Engineer: The site on this HutD family protein from Mesorhizobium is mostly strand, with greasy side chains and exposed backbone bordered by charges. How does a helical minibinder cover such a surface while suiting its polar rim?

The target: MQFVPAGEFKTMPWKNGLGITREVALGGDAAAFDWRVSIATVGASGPFSAFPGIDRTIAVLRGEGMLLDVDGARHELLAAGEPFSFAGEARVHADCIGGETTDLNIMTRRASFAHVMMRLRPAEPFTFIGPAGLTFLICNGSFRLEIGGKGYAAQPLDAVCDIAEGDRLRIEPQGQADLFQITVGQAPH

The starting binder: MSEEERREAYRRLLKFFKSVFESAKENGVSNLKEYLEQMLRGFRNYPGRDEEEAEKLERELREELE

Modelled complex:
Amino acid sequence: MQFVPAGEFKTMPWKNGLGITREVALGGDAAAFDWRVSIATVGASGPFSAFPGIDRTIAVLRGEGMLLDVDGARHELLAAGEPFSFAGEARVHADCIGGETTDLNIMTRRASFAHVMMRLRPAEPFTFIGPAGLTFLICNGSFRLEIGGKGYAAQPLDAVCDIAEGDRLRIEPQGQADLFQITVGQAPH
Amino acid sequence: MSEEERREAYRRLLKFFKSVFESAKENGVSNLKEYLEQMLRGFRNYPGRDEEEAEKLERELREELE
Repeated sequence: MQFVPAGEFKTMPWKNGLGITREVALGGDAAAFDWRVSIATVGASGPFSAFPGIDRTIAVLRGEGMLLDVDGARHELLAAGEPFSFAGEARVHADCIGGETTDLNIMTRRASFAHVMMRLRPAEPFTFIGPAGLTFLICNGSFRLEIGGKGYAAQPLDAVCDIAEGDRLRIEPQGQADLFQITVGQAPH
Repeated sequence: MSEEERREAYRRLLKFFKSVFESAKENGVSNLKEYLEQMLRGFRNYPGRDEEEAEKLERELREELE
């Protein structure tokens, strides 16, 4: 389990120049990942890349959000909204509602992996304990964290990575703050 | 991907979802009812959803809270 400031993530500008992807974590081969946690900053309306064999869940972290067209069905993704899941094979077009939008993504290869994304809105200090699987916490606000007796001042987009089952940390929100939990694992037979 | 393969992947997802909840319960999450509702809200649109299987799991997990 490790605290990772957002500035340490691998950053990949898009070929079209309209966005940036920050890679929070990757499982499997870089060329054919089994799962990926990422934060994307989307500067303009446009299509999403297709990812055959992948299940995706997305949440808006910053900005006014997006109107998604997913295989002809429309969905509104807002910063106050819940995570939204769709198949990586879907034909997706996003219209930015109010300009640049920052979103959190989890992708898993559905044949072997699954994920859960949850939006937590802690009002009080609490102890987080890693559930079954591998867990990532993404700060969408300011937090004071305690990991192994060491304190951290977490800022928006900072993460706690590689939380194993039974791992513990103390979490204290600083004002109104959102926290996202992503848990990935091999899907049991 | 065939319809059967999608259905099998969704069943595996349901088992994983259950394992996450059960481990949180064993670890003594202080507001387990709210934890489950947060999980369920993120889950409703997951690809391959089988409504009967999903509702069965939801009912099973809610009963564990009683």

Analyst: The structures and binding outcomes here are all predictions, with no measured affinities behind them. The binder's first helix runs past target R110, V116 and P131, its second covers M118, and the following loop meets S85.

Engineer: The starting binder is our working design. What do R6->K and R12->M in the first helix do, along with Y35->F in the second?

Analyst: Computed binding goes down sharply. Binder R12 gives up its hydrogen bond to the backbone of target A111, with methionine touching only P188. F35 still lies against target M118 but has no hydroxyl for Q181, and K6 finds no stable partner. The lost hydrogen bonds may matter, though the three mutations share the result.

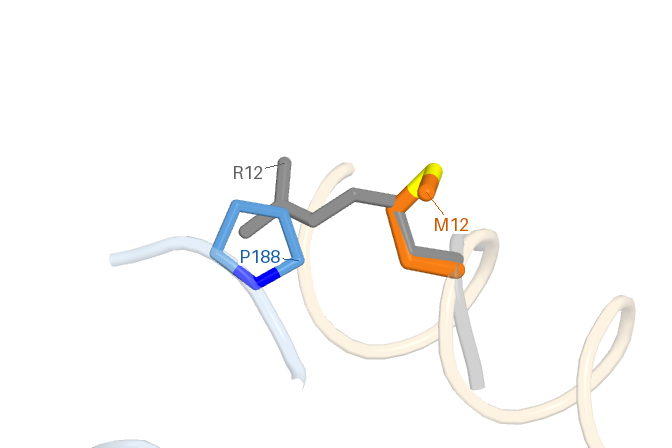
R12->M near target P188, with the old binder overlaid on the new pose; old side chains are gray, new ones orange and target residues blue. Throughout, dashed lines are the polar contacts of just the one model drawn; the text follows the consensus of the predictions, so the two can differ.

Engineer: How about K15->M and F16->Y in the first helix, with Q38->E in the second?

Analyst: This step is predicted to be very damaging. Binder F16 rests on target residues 114 to 116 and 183 to 185. Tyrosine adds backbone hydrogen bonds there but loses packing on T183 and V184, so its hydroxyl may fit poorly. M15 drops the contact with target H189, and a new salt bridge from E38 to target R121 does not rescue the set.

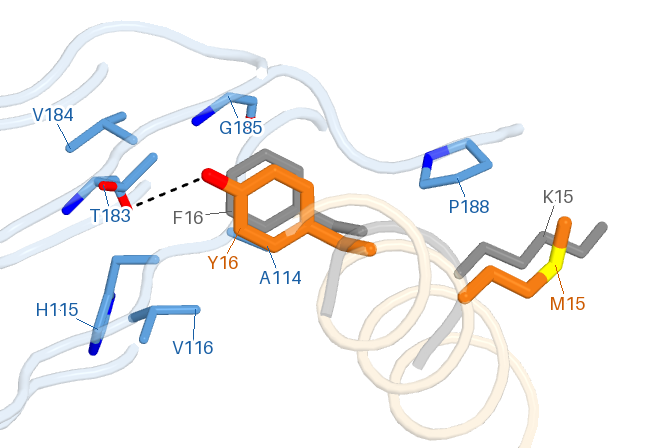
F16->Y and K15->M beside target A114 to V116, T183 to G185 and P188.

Engineer: And L13->V, N27->R and Y35->M?

Analyst: Computed binding goes down. R27, at the end of the first helix, keeps target I129 and gains a salt bridge to E165. However, V13 loses leucine's faint contact, and M35 retains target M118 without the hydrogen bond to Q181. Those losses may outweigh the charge pair.

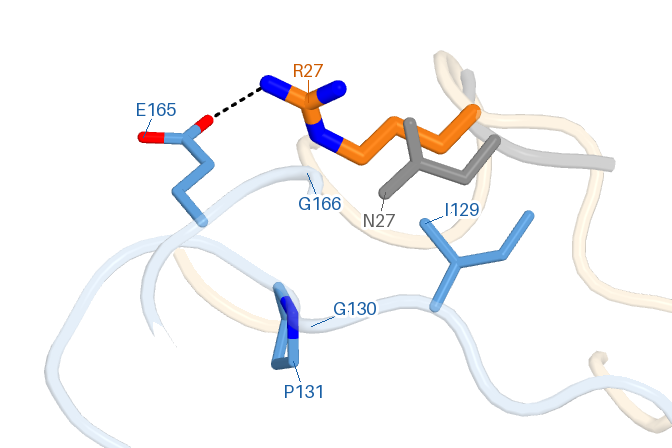
N27->R with target I129, P131, E165 and G166.

Engineer: What comes of M1->R at the binder's tip, L13->E, and N45->D in the loop after the second helix?

Analyst: A large drop in binding is predicted. E13 reaches target A114, but R1 leaves target R110, perhaps through charge repulsion, and D45 leaves F84 and S85. Binder Y46 also lets go of target D55 and H115, suggesting a loosened loop.

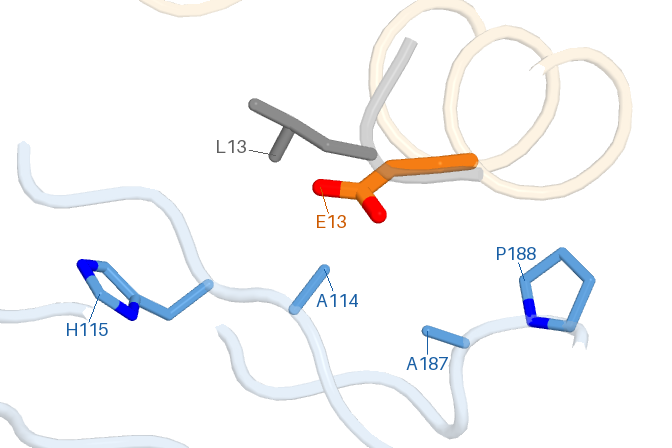
L13->E among target A114, H115, A187 and P188.

Engineer: Suppose the aromatics change, through F16->Y, F17->S and Y46->F.

Analyst: Computed binding falls steeply. Y16 bonds to the backbone of target G185 but loses H115 and T183. Position 17 only grazes target V116 either way, though serine might weaken the binder's own core. F46 keeps target D55 while losing S85 and the hydrogen bond to H115.

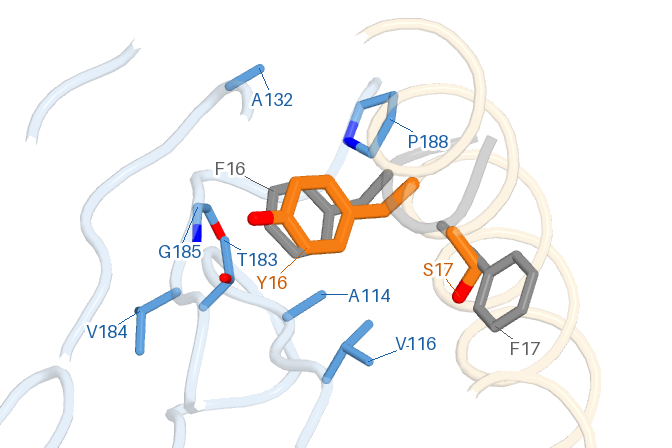
F16->Y and F17->S near target A114, V116 and T183 to G185.

Engineer: What about R6->M, with Y35->E and R41->E in the second helix?

Analyst: They are predicted to be damaging, and the binder shifts position. M6 no longer crowds target R110 with a like charge. But E41 forfeits the salt bridge to target E82, and E35 brings negative charge near that same residue, trading Q181 for a backbone bond to R119. Acids seem ill suited to this edge.

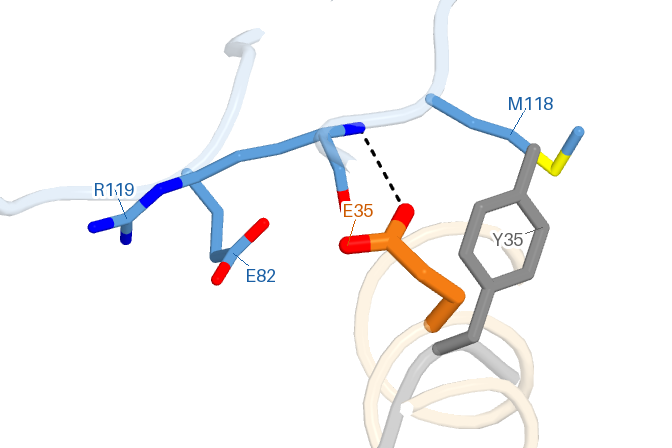
Y35->E beside target E82, M118 and R119, with the old binder overlaid on the new pose.

Engineer: Take N27->E, S30->E in the loop between the helices, and Q38->A.

Analyst: Computed binding goes up, making this the working design. Binder S30 had no lasting contact, whereas glutamate lies against target F126, hydrogen bonds to the T127 backbone and pairs with R170. Small A38 settles onto target M118, which glutamine only brushed. E27 keeps target I129 despite the like charge of E165. E30 is the likeliest contributor, although it is not tested alone.

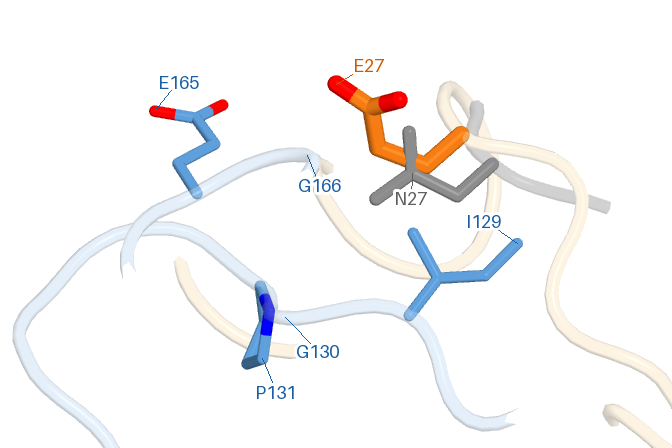
N27->E with target I129, P131, E165 and G166.

Engineer: From there, what do F16->V, V20->E and E30->Q do?

Analyst: They are predicted to be severely damaging, and no reliable bound arrangement emerges, so only the old contacts can guide us. Valine is much smaller than the F16 ring, E20 puts charge where V20 met target V116 and P131, and Q30 cannot form the salt bridge to target R170. Any of these could contribute.

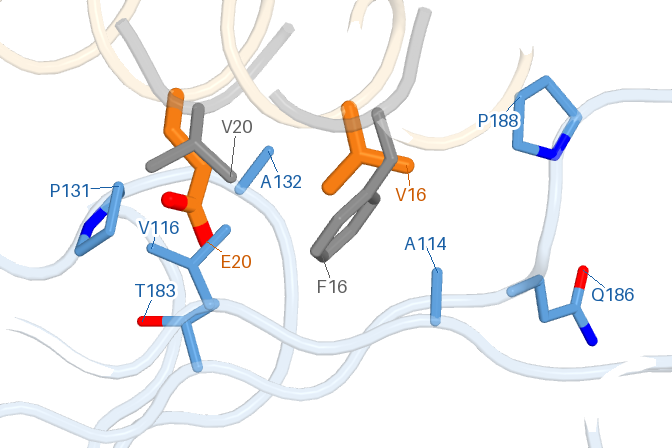
F16->V and V20->E near target A114, V116, P131 and T183.

Engineer: And A9->V and L13->D in the first helix, with R41->K?

Analyst: This step is predicted to be advantageous, and all three mutations join the working design. V9 stays against target R110 with more nonpolar surface. D13 touches target A114, though near the like charge of D55, and K41 still contacts target E82 without the salt bridge. Meanwhile, binder R6 gains a salt bridge to target D55. That may help, but these mixed changes do not fully explain the gain.

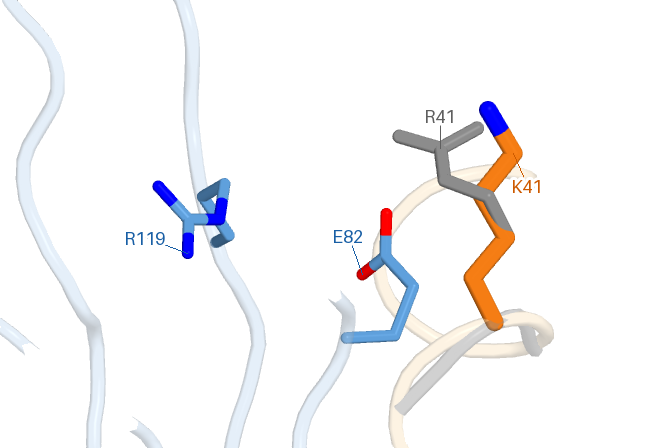
R41->K beside target E82 and R119.

Engineer: How do R12->I, K15->W and Y46->Q fare?

Analyst: They are predicted to be tolerated, with no clear gain, so the working design stays. I12 keeps target A187 but loses P188 and arginine's backbone bond, by now made to R110. W15 lies on target P188 as lysine did, and Q46 hydrogen bonds to target S85, where tyrosine packed. These positions appear adaptable, unless gains and losses cancel.

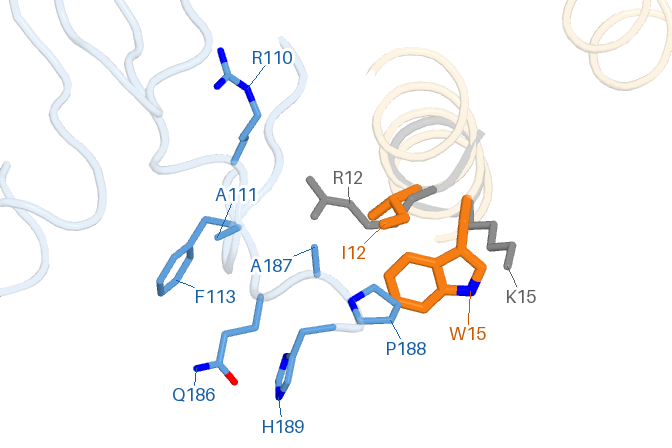
R12->I and K15->W near target R110, A187 and P188.

Engineer: What happens with A24->G in the first helix, E30->T and A38->V?

Analyst: Computed binding goes down a long way, and the pose moves. T30 loses glutamate's hold on target F126, T127 and R170, while V38 meets target L120 instead of M118. G24 gives up a light touch on target P131 and may destabilize its helix. The result fits an important role for E30 without isolating it.

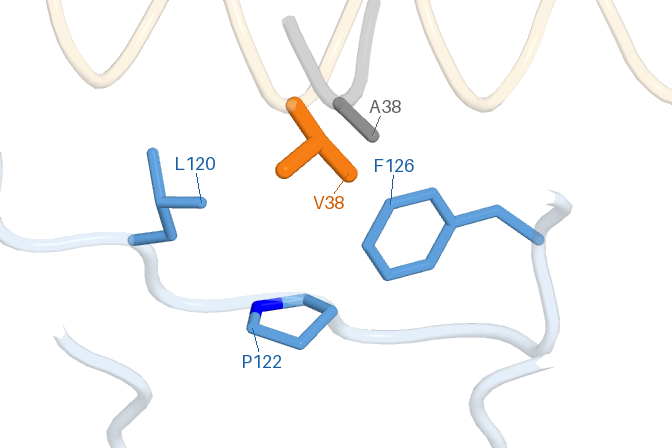
A38->V near target L120, P122 and F126, with the old binder overlaid on the new pose.

Engineer: Consider R12->E, F16->W and A38->F.

Analyst: The combination is predicted to be highly damaging, with no trustworthy placement of the binder. Tryptophan may be too large for the site F16 fills, and phenylalanine may crowd target M118 where A38 fitted. E12 also reverses a charge near the target's tail. These are inferences from the earlier pose.

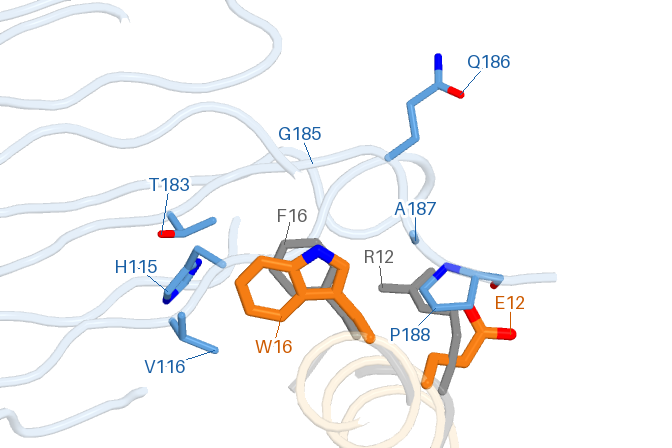
F16->W and R12->E, overlaid on the earlier pose, near target H115, V116, T183 and G185 to P188.

Engineer: What of S19->L and S23->F in the first helix, plus Y46->R?

Analyst: Computed binding holds about level, and the working design is unchanged. F23 spreads over target G130 to A132, E165 and G166, but sacrifices serine's bond to the A132 backbone. L19 hardly reaches the target, while R46 hydrogen bonds to target S85 and the H115 backbone. The added contacts bring no evident predicted benefit.

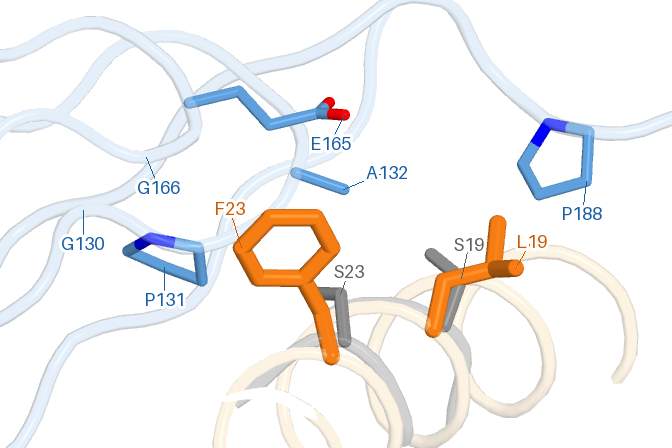
S23->F and S19->L with target G130 to A132, E165, G166 and P188.

Engineer: And R6->L and F17->Q, with M39->L in the second helix?

Analyst: Predicted binding goes down drastically, leaving no dependable pose. Leucine cannot keep the R6 salt bridge to target D55. Binder F17 now packs against target V116, and M39 against M118, so a polar glutamine and a branched leucine may disturb that nonpolar layer.

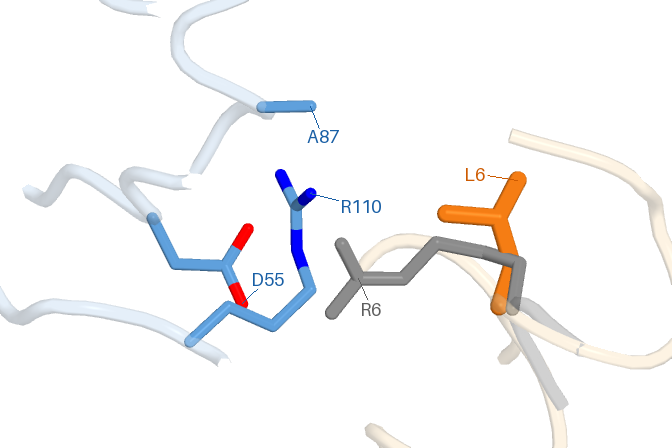
R6->L, overlaid on the earlier pose, near target D55, A87 and R110.

Engineer: What do R6->N, Y35->W and A38->F give?

Analyst: A heavy loss of computed binding, with the binder's position again unresolved. N6 lacks the charge to pair with target D55. W35 removes the hydroxyl that bonded to target Q181, and together with F38 it may overfill the space around M118.

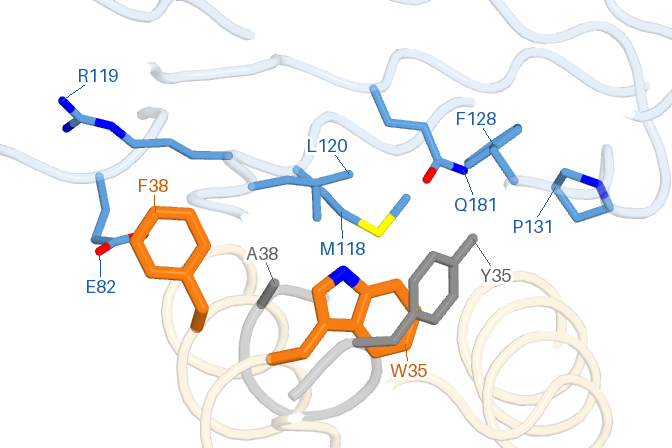
Y35->W and A38->F around target E82, M118 to L120 and Q181.

Engineer: Which design comes out best overall?

Analyst: The one carrying A9->V, L13->D, N27->E, S30->E, Q38->A and R41->K. Its computed binding is far above the starting binder's, and its interface is confidently predicted.

Its sequence: MSEEERREVYRRDLKFFKSVFESAKEEGVENLKEYLEAMLKGFRNYPGRDEEEAEKLERELREELE

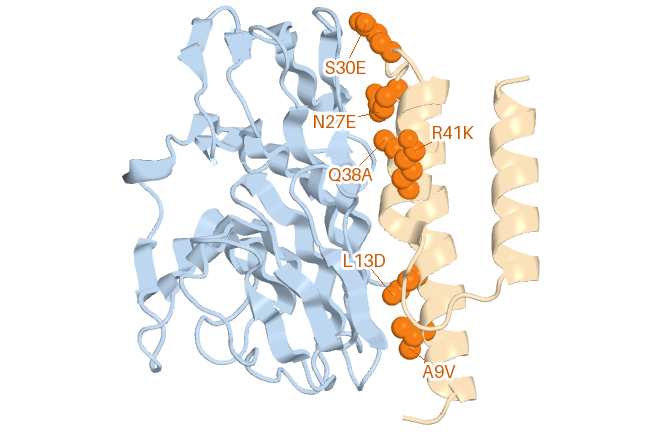
The final complex, with the target pale blue, the binder pale orange and side chains that differ from the start as orange spheres.

Engineer: So what does this target want from a binder?

Analyst: The predictions favor a fitted nonpolar center: binder F16 between the target strands carrying V116 and T183, F17 and V20 against V116, and M39 and a small A38 on M118. Around it they favor Y35 bonding to target Q181, E30 reaching T127 and R170, and R6 pairing with D55. Binder positions 12, 15, 19, 23 and 46 appear more forgiving. The predictions argue against resizing F16 or adding a hydroxyl to it, putting bulk at 38, making 17 or 20 polar, and placing acids near target E82. Since mutations always come in groups, each of these preferences remains an inference.